# Reading an antibody interface against a helix-turn-helix protein

The target is a helix-turn-helix domain-containing protein from Bacillales, possibly just one domain of it. Its binding site is a polar patch of helices and loops, rich in serine.

Target sequence: MKLTVKPRLGAVLSKLGWSQSELSRRSGVSQSSISRFDNSERHYDWHVASIMKATGAKYEELFEVKETEEDAE

Starting antibody Fv: VH: QVQLVQSGAEVKKPGASVKVSCKASGYSITDYETNWVRQATGQGLEWMGWMSADGIETGYAQKFQGRVTMTRNTSISTAYMELSSLRSEDTAVYYCARVIISVESSSDFRMDVWGQGTTVTVSS VL: QSVLTQPPSVSAAPGQKVTISCSGSSSNIGRGYVYWYQQLPGTAPKLLIYSNNKRPSGIPDRFSGSKSGTSATLGITGLQTGDEADYYCGTSSRDPDLPLVFGGGTKLTVL

The two are predicted to dock like this:
Amino acid sequence: MKLTVKPRLGAVLSKLGWSQSELSRRSGVSQSSISRFDNSERHYDWHVASIMKATGAKYEELFEVKETEEDAE
Amino acid sequence: QVQLVQSGAEVKKPGASVKVSCKASGYSITDYETNWVRQATGQGLEWMGWMSADGIETGYAQKFQGRVTMTRNTSISTAYMELSSLRSEDTAVYYCARVIISVESSSDFRMDVWGQGTTVTVSS
Amino acid sequence: QSVLTQPPSVSAAPGQKVTISCSGSSSNIGRGYVYWYQQLPGTAPKLLIYSNNKRPSGIPDRFSGSKSGTSATLGITGLQTGDEADYYCGTSSRDPDLPLVFGGGTKLTVL
């Protein structure tokens, strides 16, 4: 059993009507890191926490988590 | 005119360090990410790392982790890349490049302005 | 050995068309944007194509890009001797320690 996780920061920003620059100002996370967030397979804990605090998003809104039925990716 | 002008060629011995400068004009380095790329003679391009527009984060390729430091002095619009513990394999042309964060910004990283390159030769 | 695979060289006569391929994987080209850079002899690379198929201001429309699945293609029509250069594809990858990867480069010769 393996969990797959897909970042959804772009969707969160779209719902809020925020630019990446606006999130950067509110979260203290660099725009360079924000722009890479949805394409990255790894994220710093402080980036995730800071983005959740700034946006009010819950983990499940920021990350789409799915359970795979097999051990394949 | 937007441009990046780099420091001149360097000749170094193994074990030494080199610090390459990259002066920006026509834009604020606080508005754009700066990347560094190198190219050994007759070889392809090799990404080294980036510094965020606000200067609070850097990211380095694993190959260079522990040997590379990227800094800047915003008052003179200049970015720096320092590579330590030089070896002959580090002989290359080193480029700085501006990365534009486009309107399609969530994975769109383009290096739209490049410095002219700085040749670093490491010889014993 | 580059993450992205390009043919080492291509050639064609002036006025003709060439294509340059760039093969990657689902972790890079399959999910990211593809960029193409032109490097004329003795010069720095220059951005030629971004966002798979878009041209910066000043790049003529005889240069085109496309992406399909995990592969990308640079097309050049109406070849000129001044197009003799090395061409590199690049893209993002999922690895935060190597977020930008390049192909090994393709040398274009105009005969």

Antibody residues carry HC (heavy chain) or LC (light chain) and are numbered sequentially along each chain; unprefixed residues are the target's. All structures and effects on binding here come from a computer model's judgment of the interface, not from measurement.

## 1. HC 50, 101 and 105

The first mutant changes HC W to T at position 50, I to Q at 101 and S to Q at 105. HC W50 rests on S32 and R36, HC I101 grazes Q20, and HC S105 has no stable partner.

Computed binding goes down, and no reliable pose emerges. Losing the tryptophan's broad surface may matter, but the mutations cannot be separated. The start remains the working design, which changes only when a mutant beats it.

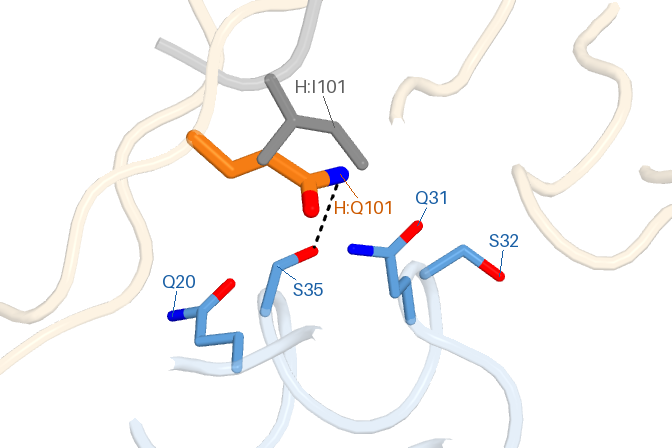
HC I to Q at 101 near Q20, Q31, S32 and S35, with the old side chain gray, the new orange and the target blue. Each close-up shows one of several predicted models, with close polar atoms joined by dashes; the text counts only contacts that most of the models share.

## 2. HC 107 and LC 31

HC S to Y at position 107 joins LC R to H at 31. The serine brushes S35 and N39; the arginine hydrogen-bonds to N39 and the D38 backbone.

The pair is predicted to be neutral. Both rings lie against N39, the histidine keeps that hydrogen bond, and the tyrosine takes over the one to D38, suggesting an even trade.

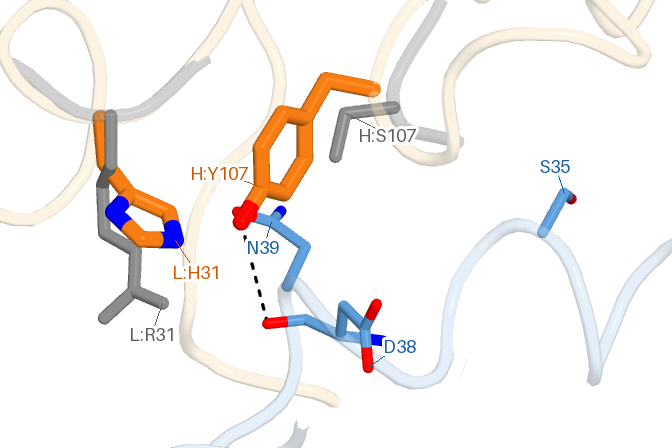
HC S to Y at 107 and LC R to H at 31, with S35, D38 and N39.

## 3. HC 50 and LC 95

HC W to M at position 50 replaces the ring on S32 and R36. LC D to Y at 95 replaces an acid that pairs with R42 but sits near the like-charged E41.

This mutant ranks lower. Its placement is uncertain, so lost packing and a lost salt bridge are only candidate causes.

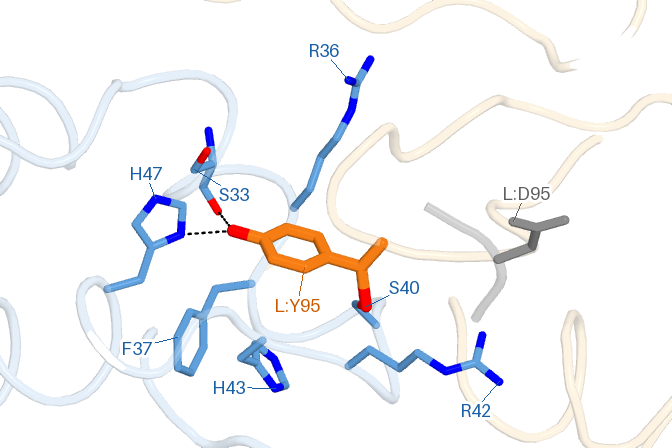
LC D to Y at 95 near R36, S40 and R42, with the old binder overlaid on the new pose.

## 4. LC 94, 95 and 96

Three LC neighbors change: R to Y at position 94, D to S at 95 and P to E at 96. The arginine forms a salt bridge with E41, while the other two contact R42.

The trio comes out behind in the prediction, without a dependable pose. Rearranging so much charge may spoil the match to E41 and R42.

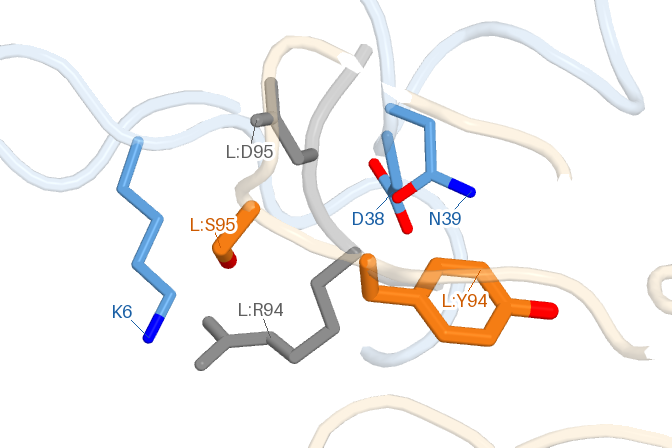
LC R to Y at 94 and D to S at 95 near K6, D38 and N39, with the old binder overlaid on the new pose.

## 5. HC 109

HC F to H at position 109 alters a CDR-H3 ring lying against S35 and R36.

Computed binding goes up sharply, and this becomes the working design. Histidine preserves the packing and adds a hydrogen bond to S35, so a polar ring seems better suited to this polar helix.

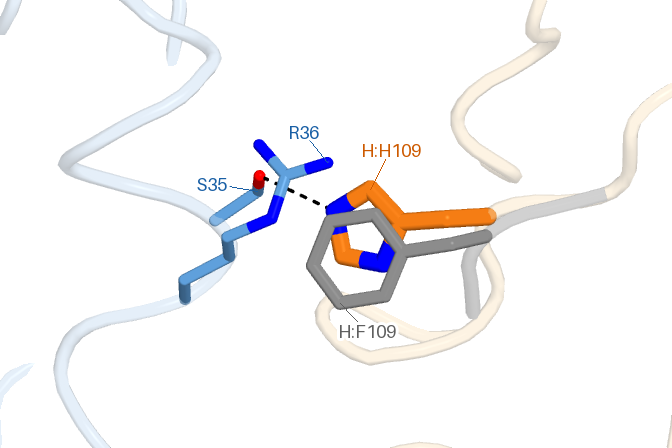
HC F to H at 109, with S35 and R36.

## 6. LC 94

LC R to Y at position 94 now appears alone. In the starting structure, the arginine holds E41 through packing, a salt bridge and a backbone hydrogen bond.

The mutation is predicted to be strongly deleterious, leaving no trustworthy pose. In this background, the interface may depend on that grip on E41.

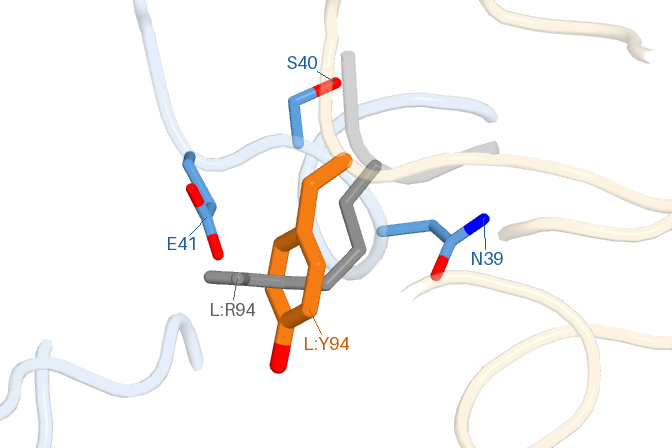
LC R to Y at 94, with N39, S40 and E41.

## 7. HC 103 and LC 100

HC V to D at position 103 accompanies LC L to Q at 100. Neither original residue touches the target consistently.

The mutant ranks far higher, and both mutations carry forward. HC D103 hydrogen-bonds to S19, S21 and Q31, and its backbone pairs with that of Q20. LC Q100 only skims R36. A carboxylate accepting bonds from several donors is the likelier explanation, though the pair alone cannot establish that.

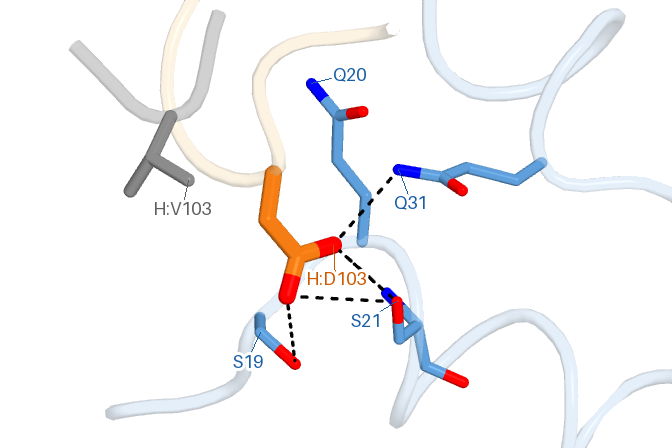
HC V to D at 103, with S19, Q20, S21 and Q31.

## 8. HC 103

HC D to S at position 103 changes only the residue bonded to S19, Q20, S21 and Q31.

Computed binding goes down, so the aspartate stays. Serine makes no lasting contact, probably because one short hydroxyl cannot span those partners. This supports a contribution from the aspartate itself.

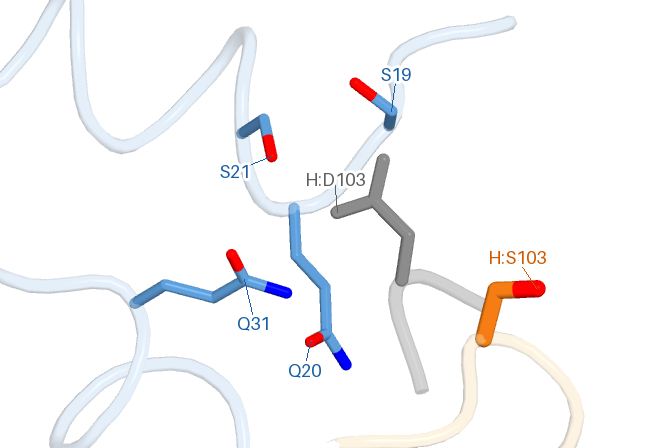
HC D to S at 103, with S19, Q20, S21 and Q31.

## 9. HC 56, HC 107 and LC 94

This mutant combines HC I to S at position 56, HC S to D at 107 and LC R to Y at 94. The isoleucine grazes G28, the serine hydrogen-bonds to S35, and the arginine contacts N39 and pairs with E41.

It comes out ahead in the prediction and becomes the working design. HC D107 keeps backbone bonds to S35, lies against R36 and N39, and hydrogen-bonds to N39. LC Y94 covers N39 through E41, HC S56 brushes S30, and HC H109 loses its contacts.

The tyrosine that fared badly in mutant 6 is accommodated here, perhaps because new CDR-H3 bonds make the salt bridge dispensable. No single mutation can claim the gain.

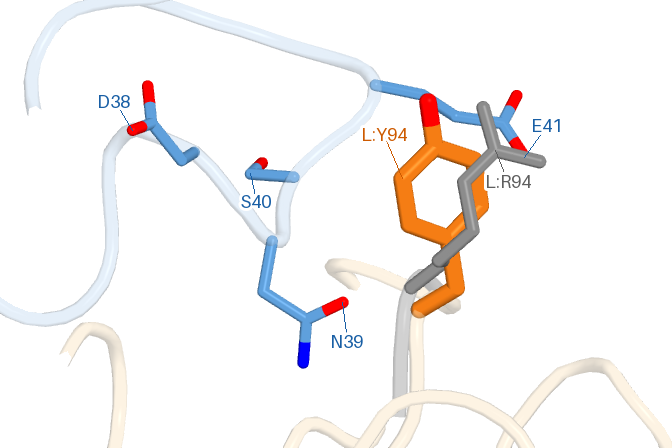
LC R to Y at 94, with D38, N39, S40 and E41.

## 10. LC 92 and 94

LC S to R at position 92 comes with LC Y to F at 94. The serine hydrogen-bonds to N39, and the tyrosine covers N39 through E41.

The pair is predicted to be deleterious. Phenylalanine retains the packing, while arginine reaches the S35 backbone and HC S106 and HC D107 each lose a bond there. The long side chain may be crowding CDR-H3.

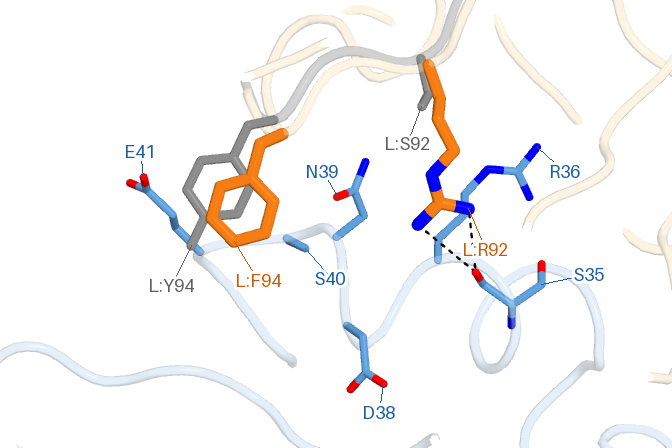
LC S to R at 92 and Y to F at 94, with S35, N39, S40 and E41.

## 11. HC 57 and LC 96

Next come HC E to H at position 57 and LC P to W at 96. The glutamate hydrogen-bonds to S30, S33 and H47 and leans on W46; the proline rests on R42.

Computed binding goes down steeply, with no convincing pose. Histidine probably cannot reproduce the carboxylate's network, though the bulky tryptophan may also hurt.

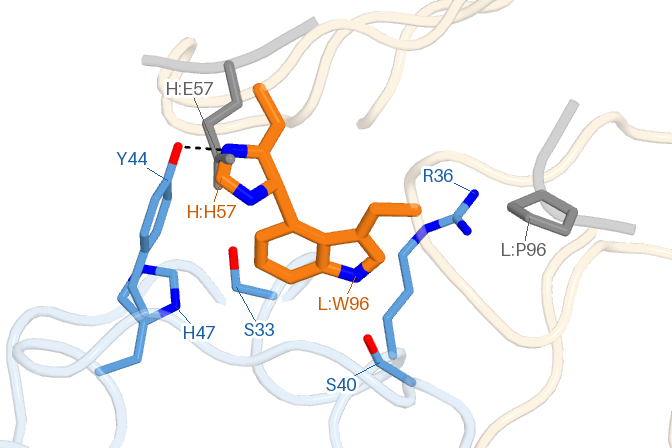
HC E to H at 57 and LC P to W at 96 near S33, R36 and H47, with the old binder overlaid on the new pose.

## 12. LC 92 and 96

LC S to T at position 92 and LC P to T at 96 replace partners of N39 and R42, respectively.

The result ranks far lower. Neither threonine keeps a stable contact, and several CDR-H3 bonds to S35 disappear. Added branching or the loss of proline's rigidity could be reshaping CDR-L3.

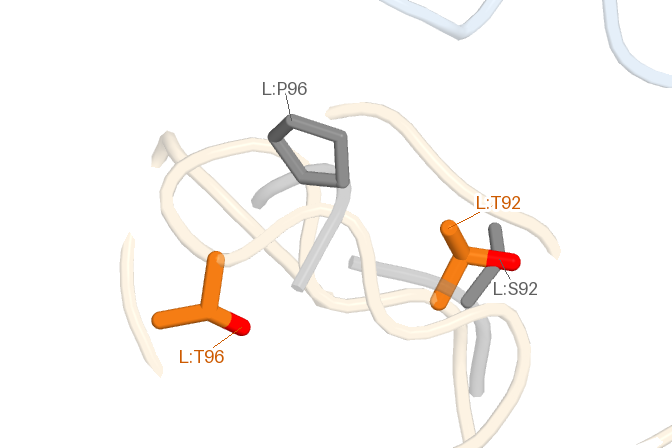
LC S to T at 92 and P to T at 96, with the old binder overlaid on the new pose.

## 13. HC 57

HC E to Y at position 57 changes just the glutamate bonded to S30, S33 and H47.

It comes out far behind in the prediction, and the antibody cannot be placed reliably. Together with mutant 11, this suggests the site needs a flexible acid that accepts several hydrogen bonds.

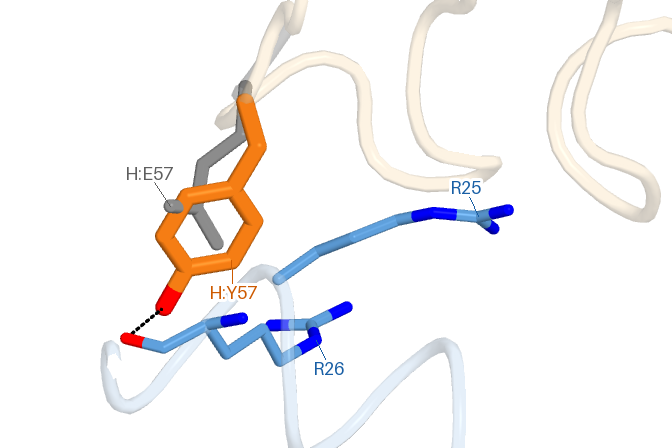
HC E to Y at 57 near R25 and R26, with the old binder overlaid on the new pose.

## 14. HC 101 and 106

HC I to Q at position 101 is paired with HC S to L at 106. The isoleucine now sits against Q31 and S32, and the serine bonds to the S35 backbone.

Computed binding goes down substantially. Leucine touches L9, G10, Q20, S35 and D38, and glutamine meets S32 and S35, but HC D103 loses its bonds to S19 and Q31. The extra packing seems to cost more valuable polar contacts.

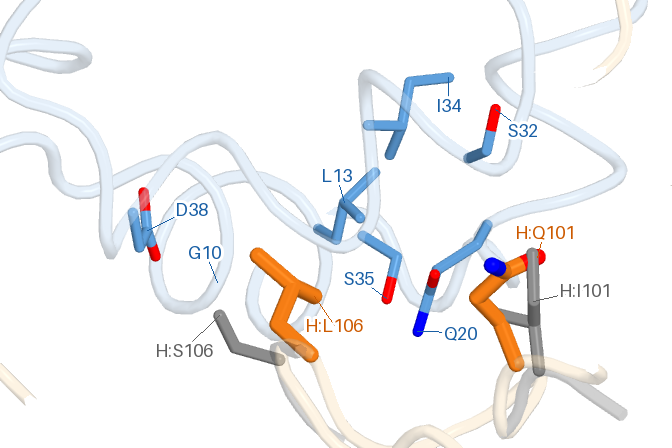
HC I to Q at 101 and S to L at 106, with G10, Q20, S32, S35 and D38.

## 15. LC 94

LC Y to W at position 94 enlarges the ring over N39, S40 and E41.

The prediction is essentially unchanged, so tyrosine stays. Tryptophan keeps that packing, reaches P7 and hydrogen-bonds to E41. The contacts do not explain why these additions bring no gain.

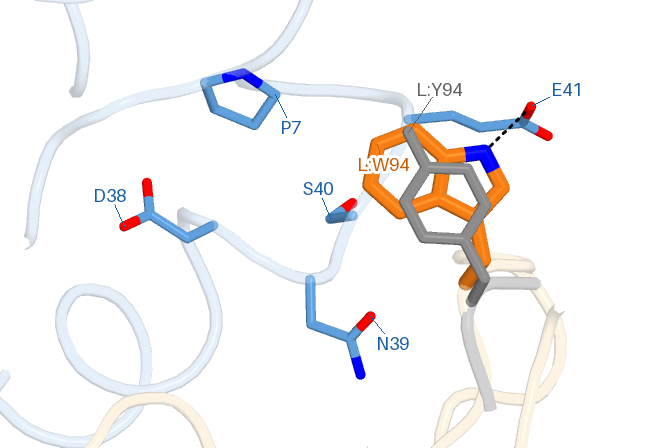
LC Y to W at 94, with P7, N39, S40 and E41.

## 16. LC 93

LC S to Y at position 93 replaces a residue in only faint contact with N39.

The mutant ranks much lower. Tyrosine settles against R36, while HC W50 loses its contact there and HC I101 leaves Q31. The ring probably displaces its neighbors.

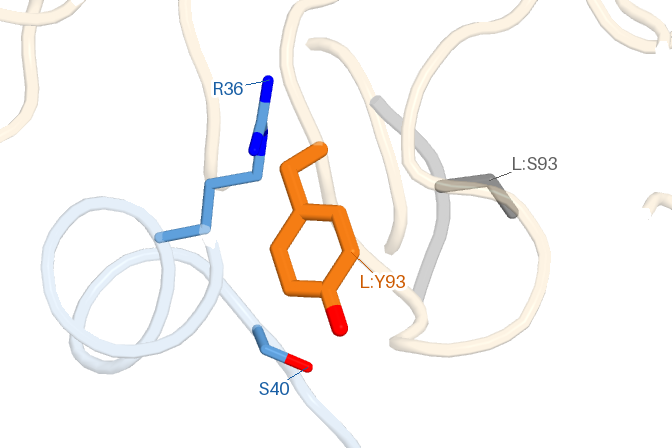
LC S to Y at 93 near R36 and S40, with the old binder overlaid on the new pose.

## What this target wants

Mutant 9 is the best of the series, ranking far above the start with a confidently predicted interface. It carries HC S56, HC D103, HC D107, HC H109, LC Y94 and LC Q100.

Final sequence: VH: QVQLVQSGAEVKKPGASVKVSCKASGYSITDYETNWVRQATGQGLEWMGWMSADGSETGYAQKFQGRVTMTRNTSISTAYMELSSLRSEDTAVYYCARVIISDESSDDHRMDVWGQGTTVTVSS VL: QSVLTQPPSVSAAPGQKVTISCSGSSSNIGRGYVYWYQQLPGTAPKLLIYSNNKRPSGIPDRFSGSKSGTSATLGITGLQTGDEADYYCGTSSYDPDLPQVFGGGTKLTVL

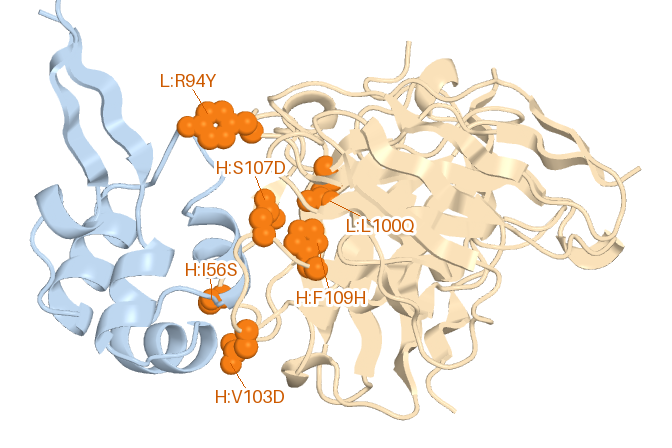
The final complex, with the target pale blue, the binder pale orange and side chains that differ from the start as orange spheres.

The predictions favor heavy-chain acids facing hydrogen-bond donors. The clearest cases are HC E57 at S30, S33 and H47, and HC D103 at S19, S21 and Q31. HC D107 at N39 and the unvaried HC E33 at S32 and R36 fit the pattern. HC W50 and HC I101 supply packing around S32, and histidine is preferred to phenylalanine at HC 109, although its contacts do not persist.

On the light chain, they favor LC R31 and LC S92 bonding to N39, with LC P96 and LC D97 meeting R42. Tyrosine or tryptophan suits LC 94, apparently only once CDR-H3 is well anchored.

They disfavor replacing the acids at HC 57 and 103 or adding bulk at LC 93, and probably also at LC 92 and HC 106. On this surface, preserving the hydrogen-bond network appears to matter more than touching additional residues.